User: The target is the DNA repair protein RecO from Bacteroidota, possibly just one domain of it, and the binder is a 94-residue minibinder.

Target sequence: MITPLQLIVLNTRPYKETSLLVNTYTDVLGRADFVVNGVRTPRNRAAAAVFHPFSILDSQAYISDKKELHRLKEYKKTIPLHGLCTDVRKSSIGLFMAELVYRTVRESEENRDLYHFLKETIVQLDCAGEELPDVHVYFTVRLCRYLGYAPRAEGSSAGYFDIRKGSFTPFSEQANSPGRQTDTFDKEDSCMLHKILLCPPGTYQPLTCTGAQRYKFLNSMIGYYGYHMGRSPQIKSLDILHQIFL

Starting design: MARRFDSRRGRRDRRQYLDAFSDLHQKLQVLINSAPDNDDDDPDEKREQIREVRRAYRRFKRAARRLLRSGDDDDDDDDDFFRDDDDDDDRRRR

Backbone model:
């Protein structure tokens, strides 16, 4: 059965000799994986560039309820995403965000709210100006809403974010409370998370932090994902891009 | 006839850009899809792979610059747009 769908590319791998396996998030199926035949030949190398991370494609696919791997019949890049394709900072940030989705979003069910959030975020990243250094930081927090473990701003702004509760608690003295949970963000990361949670959806307030502070916070957030998923998502792009692009 | 030459140059620049873009992202995806890191990973092999990504990145920047050919190639202390070799500061523009 041929099904029209829009998809967002998360990741690709070589598949057999001339094909790609493309991991996606789709408007009608949620997560879905596709084989794209005939795109890894020397003559068609330019066609494979369409499948970059966070590419948005209008497509038609052969979908079967009995198979996990579908076949992509036709595809067209109707949203050009010039910023992602020409600005290395945007491309690198997009790679991280796409990997985060790839490792953390597992549902193969329609979720148009999540699809809309991803698509809006991709377009915002593509057009980002001064907010560019903060886009993926906000995204990492905001994605949690669609995964069922949104951090909550409830609690004192002077408190510490508790990974297990998903909210802020006073950092009570452990000497007086043996066996107290110690899985909290430090004060710096807790303050940054609080700033993000108070910022209205779709908007960006300057975080006014260093790249090292962003990197540390992102690793803390990945730990939060790992707790709630039951297994740490290994987001390899964060360390690799930090080493290459500083 | 004159426009025909420009059309051929435009097609070549786009092809070179698409090849460089695809190569960069394939190398990055291979690194991301590799087996989970462990203590036994060879650091020299990982370092060489990162170096390959940096070379592909420079080729992509150069190809993207040629394709865009905008009057906006202006921010000379910005770095990435005109960097086609090992980040020599003498090559910066103002």
């Amino acid at each position: 059965m041929i099904t029209p769908l829009q998809l967002i590319v998360l990741n690709t791998r070589p598949y057999k000799e001339t094909s790609l396996l493309v991991n996606t998030y789709t408007d009608v199926l949620g997560r879905a994986d596709f084989v794209v035949n005939g795109v890894r030949t020397p003559r068609n190398r330019a066609a494979a560039a369409v499948f970059h991370p966070f590419s948005i494609l209008d497509s038609q696919a052969y979908i079967s309820d009995k198979k996990e791997l579908h076949r992509l019949k036709e595809y067209k890049k109707t949203i050009p995403l010039h910023g992602l394709c020409t600005d290395v900072r945007k491309s690198s940030i997009g790679l991280f965000m796409a990997e985060l989705v790839y490792r953390t979003v597992r549902e193969s069910e329609e979720n148009r709210d999540l699809y809309h959030f991803l698509k809006e975020t991709i377009v915002q990243l593509d057009c980002a100006g001064e907010e560019l250094p903060d886009v993926h930081v906000y995204f990492t927090v905001r994605l949690c809403r669609y995964l069922g473990y949104a951090p909550r701003a409830e609690g004192s702004s002077a408190g510490y974010f508790d990974i297990r509760k998903g909210s802020f608690t006073p950092f009570s003295e452990q000497a007086n409370s043996p066996g107290r949970q110690t899985d909290t963000f430090d004060k710096e990361d807790s303050c940054m998370l609080h700033k993000i949670l108070l910022c209205p959806p779709g908007t960006y307030q300057p975080l006014t932090c260093t790249g090292a502070q962003r990197y540390k916070f992102l690793n803390s957030m990945i730990g939060y994902y790992g707790y709630h998923m039951g297994r740490s998502p290994q987001i390899k792009s964060l360390d690799i891009l930090h080493q290459i692009f500083l | 006839m004159a426009r025909r030459f420009d059309s051929r140059r435009g097609r070549r620049d786009r092809r070179q850009y698409l090849d460089a873009f695809s190569d960069l992202h394939q190398k990055l995806q291979v690194l991301i899809n590799s087996a989970p890191d462990n203590d036994d990973d060879d650091p020299d092999e990982k370092r060489e792979q990162i170096r390959e990504v940096r070379r592909a990145y420079r080729r992509f920047k150069r190809a993207a610059r040629r394709l865009l050919r905008s009057g906006d190639d202006d921010d000379d202390d910005d770095d990435d747009f005109f960097r086609d070799d090992d980040d020599d500061d003498d090559r910066r523009r103002r």

How does this design sit on RecO?

Advisor: The prediction finds no reliable placement for it. All structures and binding effects here are computed, not measured. Each trial modifies the running best, and its substitutions carry forward only if it improves on that design.

User: What happens with Q29S and R54E?

Advisor: The modelled interface deteriorates. Binder position 29 in helix 1 gets a shorter side chain, and position 54 in helix 2 reverses its charge. Neither design docks convincingly, so contacts cannot explain the result.

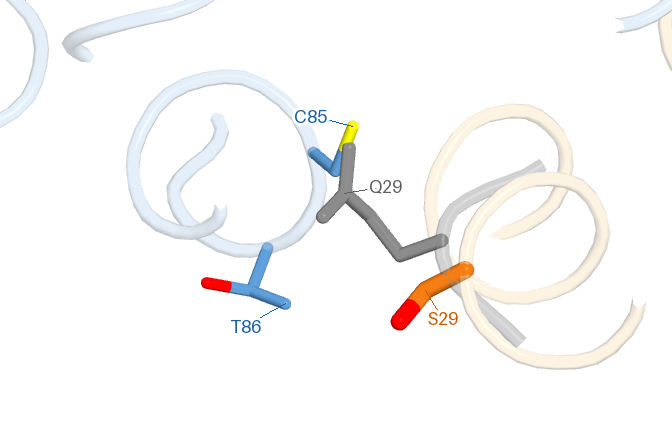
Q29S near target Cys85 and Thr86, with the old binder laid onto the new pose, the old side chain gray, the new one orange and target residues blue. Throughout, dashed lines are the polar contacts of just the one model drawn; the description keeps to bonds found in a majority of the models.

User: What about D78L and D79R, in a binder loop?

Advisor: The modelled interface improves, making this the running best. A credible pose appears, with Leu78 against target His82 and Thr86 and Arg79 against target Pro80. Replacing two acids with longer side chains may help the loop settle there, though their separate effects are unknown.

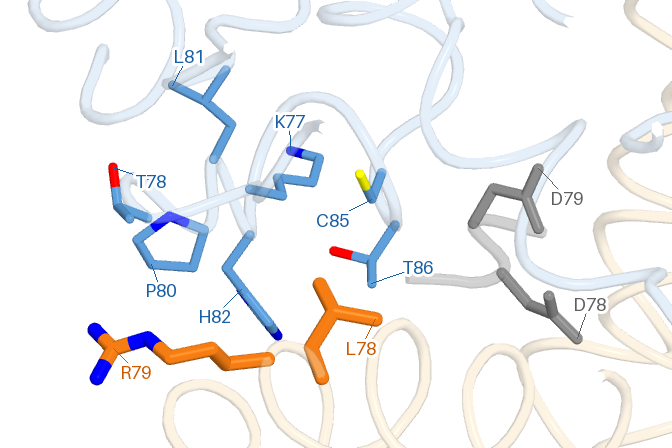
D78L and D79R near target Pro80, His82 and Thr86, with the old binder laid onto the new pose.

User: And L18E, I50T and R79M?

Advisor: These make the modelled interface deteriorate. Beforehand, Leu18 in helix 1 rests on target Arg45 and Ala46, Ile50 in helix 2 on Ile244, and Arg79 on Pro80. Afterward the pose is uncertain, possibly because two hydrophobic contact residues turn polar.

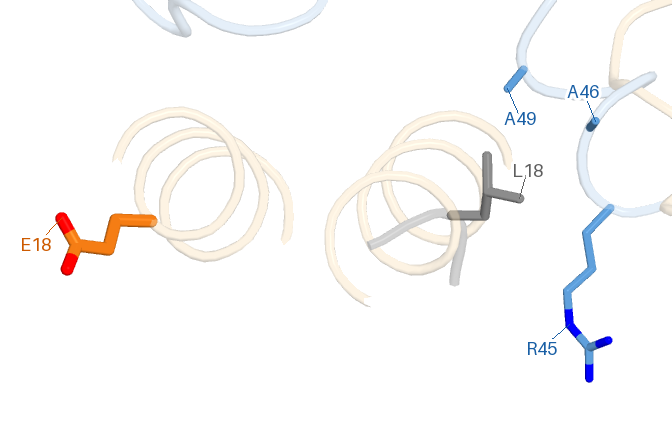
L18E near target Arg45, Ala46 and Ala49, with the variant laid onto the earlier pose.

User: How do R15W, Y17V and F21A fare, all in helix 1?

Advisor: The modelled interface deteriorates, and no dependable pose remains. Binder Arg15 only grazes target Arg45, but Tyr17 hydrogen-bonds to the backbone of target Cys85, and Phe21 lies against Ala49 and His52. Valine cannot make that bond and alanine has little reach; either could contribute.

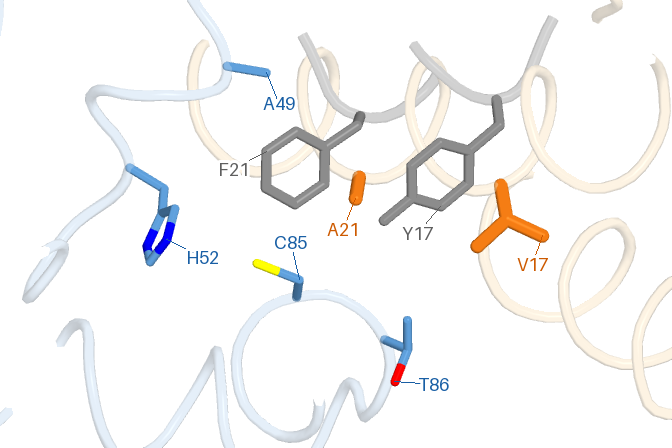
F21A and Y17V near target Ala49, His52, Cys85 and Thr86.

User: What do Y17F, F21V and R54Y do?

Advisor: Here the modelled interface deteriorates sharply, leaving the placement unresolved. Phe17 lacks the hydroxyl for bonding to target Cys85, and Val21 is smaller than the ring it replaces. Also gone is binder Arg54, which bonds to the backbone of target Gln243 and touches Ile244. The blame cannot be divided.

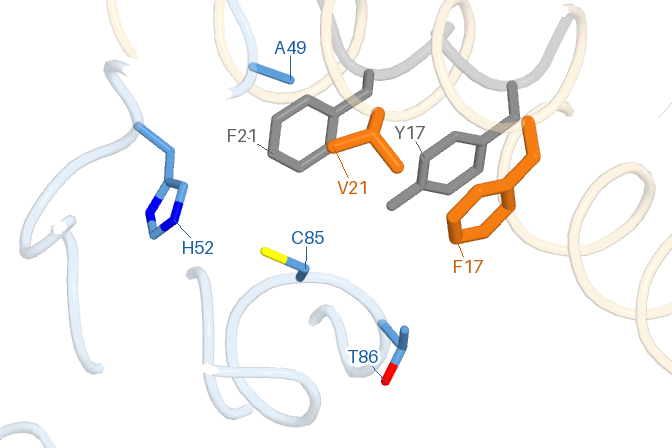
F21V and Y17F near target Ala49, His52, Cys85 and Thr86.

User: And I32N, S34D and D89E?

Advisor: The modelled interface deteriorates. In the running best, Ile32 in helix 1 nestles against target Leu95, Glu99 and Ser237, with its backbone bonded to Arg103. The backbone of loop residue Ser34 bonds to target Lys236, while Asp89 in helix 3 brushes Asn44. The variant has no trustworthy pose, perhaps because asparagine is too polar to replace isoleucine's packing.

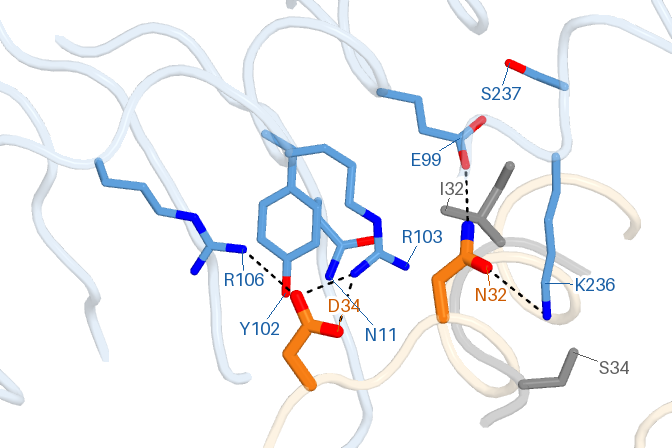
I32N and S34D near target Glu99, Arg103, Lys236 and Ser237.

User: What does F81L do by itself?

Advisor: It improves the modelled interface greatly and joins the running best. Neither side chain at this loop position steadily touches RecO, so the effect is presumably indirect. Binder helix 2 changes its contacts: Tyr57 now meets target Ile244, Phe60 meets Cys85 and Lys61 meets Val88. Meanwhile binder Val53 and Arg54 leave Ile244, and Arg79 leaves Pro80.

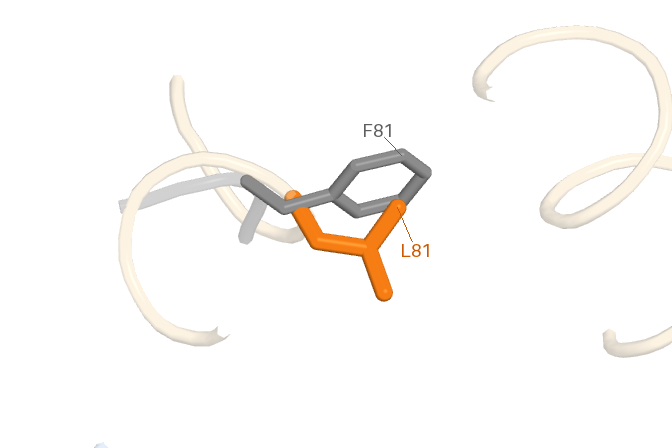
F81L, with no target residue close enough to draw.

User: What about D75H, in the same loop?

Advisor: A large deterioration of the modelled interface follows. Binder Asp75 sits against target Pro80 and His82 and hydrogen-bonds to the latter, whereas His75 makes no lasting contact. A small carboxylate probably suits that histidine better than a second ring does. Binder His25 also loses target His52.

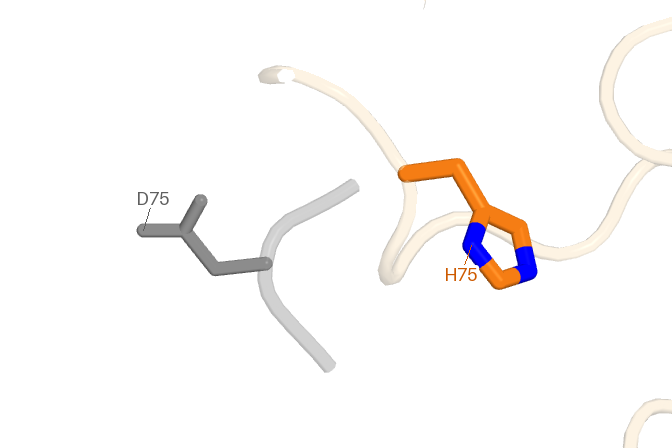
D75H, with the old binder laid onto the new pose and no target residue close enough to draw.

User: How about L18F and F60M?

Advisor: The modelled interface deteriorates steeply, and the docking becomes unreliable. Binder Leu18 had touched target Ala46, while Phe60 in helix 2 had covered Cys85, Thr86 and Val88. Flexible methionine may cover that patch less well than a flat ring, but it is not tested alone.

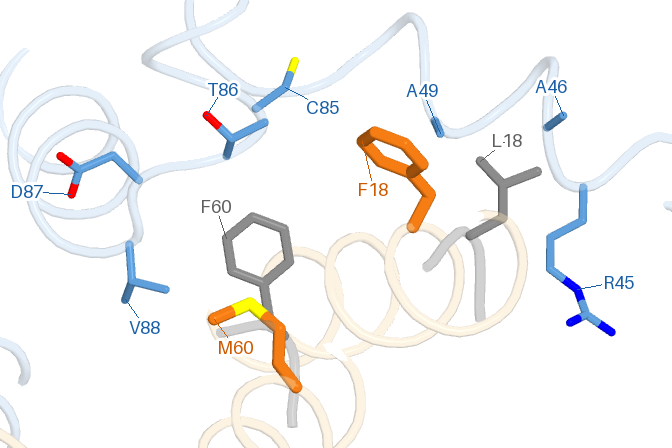
F60M and L18F near target Ala46, Cys85, Thr86 and Val88.

User: And F21L?

Advisor: The modelled interface deteriorates markedly. The pose shifts, so that Leu21 lies on target Thr86 and Val88, where Phe21 had been on Ala49 and His52. Binder Tyr17 switches from the backbone of target Cys85 to that of Thr86, and Asp19 loses its salt bridge to Arg45. In this design, the ring seems to help position helix 1.

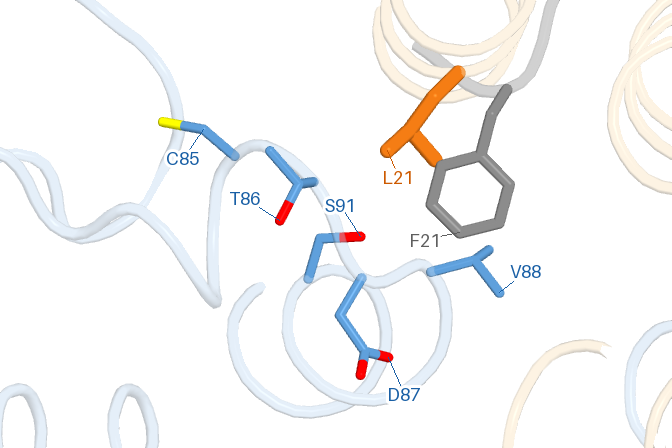
F21L near target Thr86 and Val88, with the old binder laid onto the new pose.

User: What comes of Q29E and D73N?

Advisor: Together they make the modelled interface deteriorate considerably. Loop residue Asn73 gains packing and a bond from its backbone to target His82, which Asp73 only skims. But Glu29 loosens Gln29's contact with target Thr12, and binder Asn33 loses its hydrogen bonds to Asn11 and Thr12. That target strand may prefer a neutral amide nearby.

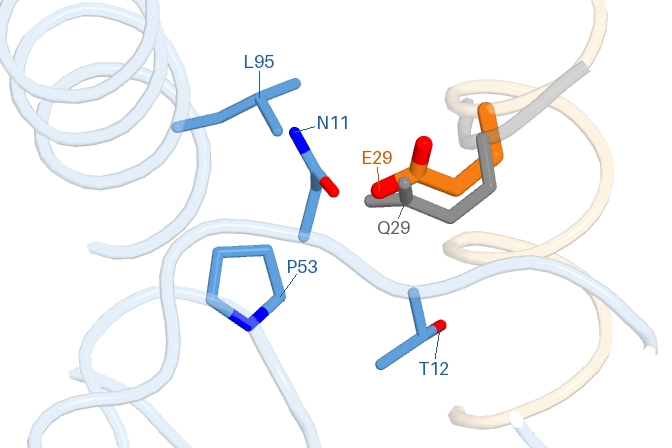
Q29E near target Asn11 and Thr12.

User: What about F21L, I50L and K61N?

Advisor: The modelled interface improves, and all three enter the running best. Leu21 gives up the ring's packing and only brushes target Ala49. In helix 2, Leu50 lightly touches target Ile244 as well as Ile240 and Gln243, and Asn61 keeps lysine's contact with Val88. Binder Val53 gains Ile240 and Ile244, and Arg54 regains Ile244, although Tyr57 leaves it. Since F21L alone does badly, the helix 2 substitutions apparently offset or alter its effect.

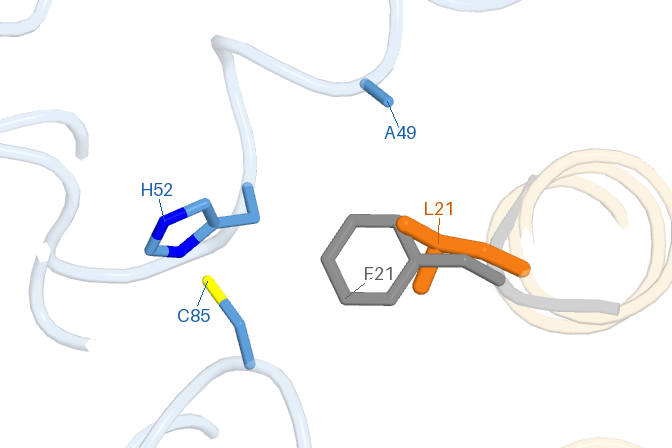
F21L near target Ala49, His52 and Cys85.

User: And Q29Y, P36M and Y57W?

Advisor: The modelled interface deteriorates severely, with no convincing pose. Before the substitutions, binder Gln29 hydrogen-bonds to target Thr12, loop residue Pro36 grazes Gln234 and Lys236, and Tyr57 fits among Val88, Ser92, Ile240 and Phe245. The larger rings might crowd their sites, though neither is tested separately.

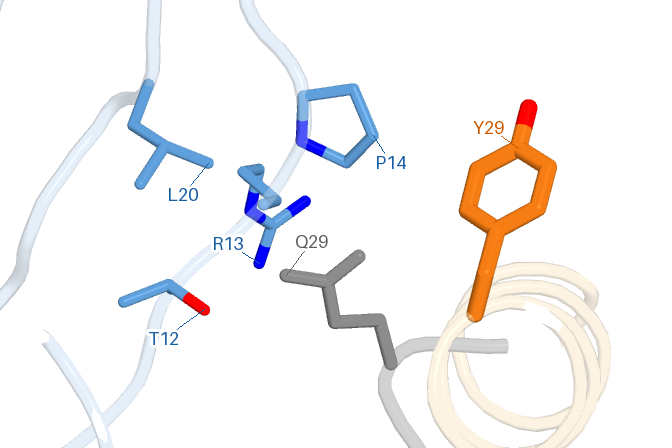
Q29Y near target Thr12 and Arg13, with the variant laid onto the earlier pose.

User: What do D37P, K46Y and D86T bring?

Advisor: The modelled interface holds about level, so none is kept. Two salt bridges go: binder loop residue Asp37 to target Lys236, and Lys46 in helix 2 to target Asp239. Pro37 makes only faint contact. However, Tyr46 rests on Lys236 and hydrogen-bonds to Asp239, and binder Thr86 in helix 3 reaches target Arg43, which may compensate.

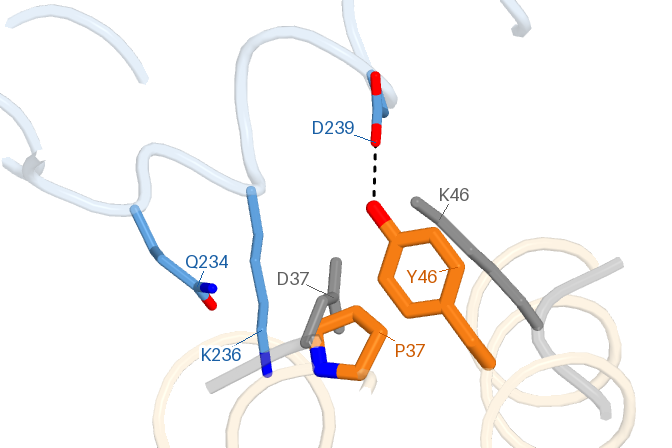
D37P and K46Y near target Gln234, Lys236 and Asp239.

User: How do L31R and Y57R fare?

Advisor: The modelled interface deteriorates substantially. Arg31 in helix 1 keeps leucine's contact with target Ile240 but brings positive charge close to Lys236. Arg57 bonds to the backbone of target Ile244 yet abandons Val88, Ser92 and Ile240. Repulsion and poorer hydrophobic packing are both plausible causes.

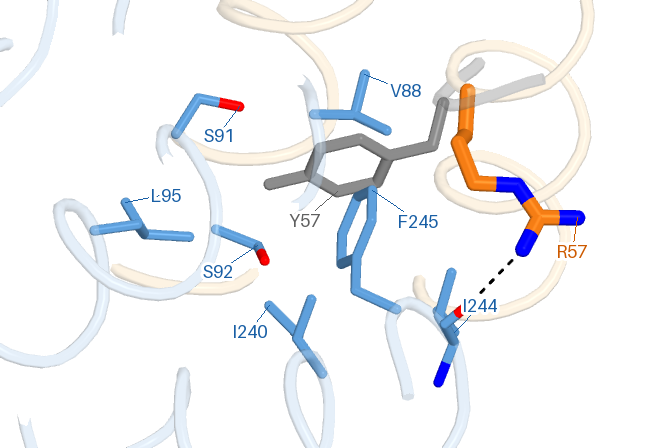
Y57R near target Val88, Ser92, Ile240, Ile244 and Phe245.

User: And K46Y alone?

Advisor: On its own, it makes the modelled interface deteriorate sharply. The salt bridge to target Asp239 disappears, and Tyr46 hardly reaches Asp239 or Lys236. The pose shifts, taking binder Leu18, Asp19 and Gln29 off their partners. Tyrosine therefore seems tolerable here only with help, such as the earlier D37P and D86T.

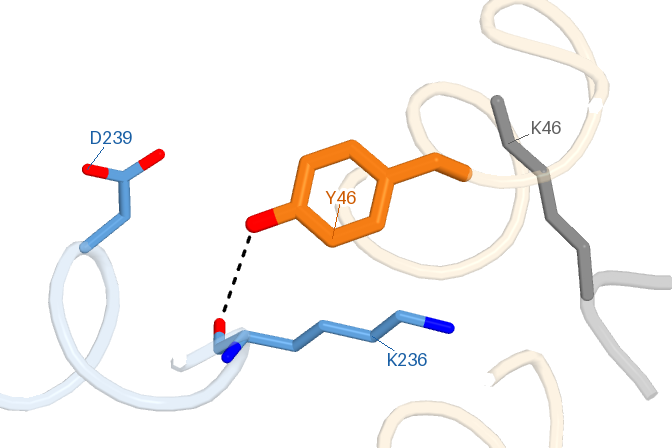
K46Y near target Lys236 and Asp239, with the old binder laid onto the new pose.

User: What about R54I, F60Y and A64L, all in helix 2?

Advisor: The result is a major deterioration of the modelled interface. Ile54 touches target Gln243 but loses arginine's hydrogen bond and its contact with Ile244. Tyr60 bonds to the backbone of target Cys85 in place of Phe60's broad packing, while Leu64, like alanine, rests on target Thr86. One new hydrogen bond may not repay the lost packing.

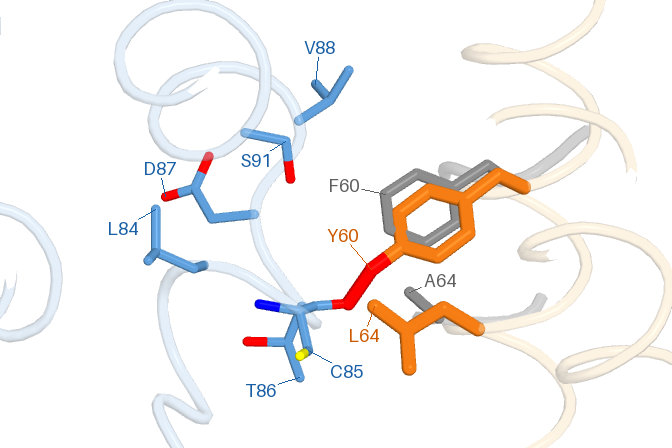
F60Y and A64L near target Cys85, Thr86 and Val88.

User: And L18F, A35P and R79E?

Advisor: The modelled interface is essentially unchanged, so the running best stands. Phe18 spreads from target Ala46 onto Arg45 and Ala49. In the binder's loops, Pro35 preserves the backbone bond to target Lys236, and Glu79 drops a faint contact with His82. Binder Val53 and Arg54 leave Ile244, perhaps cancelling the gain. Tolerance of Phe18 here casts suspicion on F60M in their earlier pairing, although the backgrounds differ.

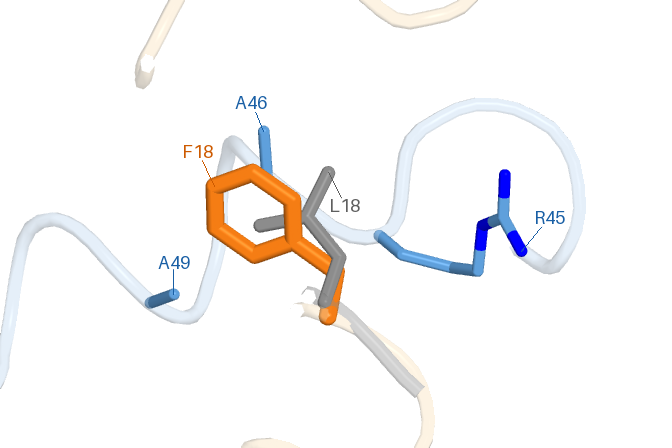
L18F near target Arg45, Ala46 and Ala49.

User: Which design is best overall?

Advisor: The one carrying F21L, I50L, K61N, D78L, D79R and F81L. Its modelled interface is greatly improved over the start and is confidently predicted.

Final design: MARRFDSRRGRRDRRQYLDALSDLHQKLQVLINSAPDNDDDDPDEKREQLREVRRAYRRFNRAARRLLRSGDDDDDDLRDLFRDDDDDDDRRRR

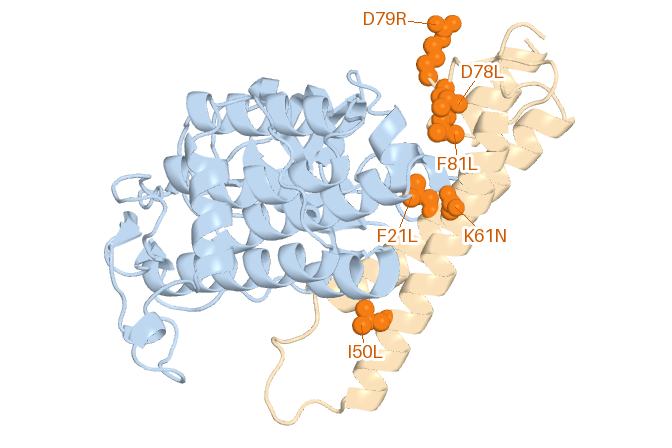
The whole final complex, with the target pale blue, the binder pale orange and side chains that differ from the start as orange spheres.

User: What does RecO want from a binder?

Advisor: The predictions favor two helices that combine hydrophobic packing with polar anchors, though many positions are tested only in groups. On binder helix 2, they favor Tyr57 and Phe60 over the target surface around Val88, with Val53 on Ile240 and Ile244, Arg54 at Gln243, and positive Lys46 opposite Asp239.

On binder helix 1, they favor hydrophobic side chains at 18, 31 and 32, Tyr17's hydroxyl at target Cys85, acidic Asp19 at Arg45, and the amides Gln29 and Asn33 along Asn11 to Arg13. In the loops, the favored design has Ser34 and Asp37 holding target Lys236, Leu78 on His82, and Phe82 against Ala49 and Val50. Leucine is favored at 81 despite making no steady contact.

The predictions argue against charged or polar replacements for the hydrophobic contacts, extra positive charge beside target Lys236, and histidine at binder position 75. They also disfavor F21L or K46Y alone, as each shifts the pose without its accompanying substitutions.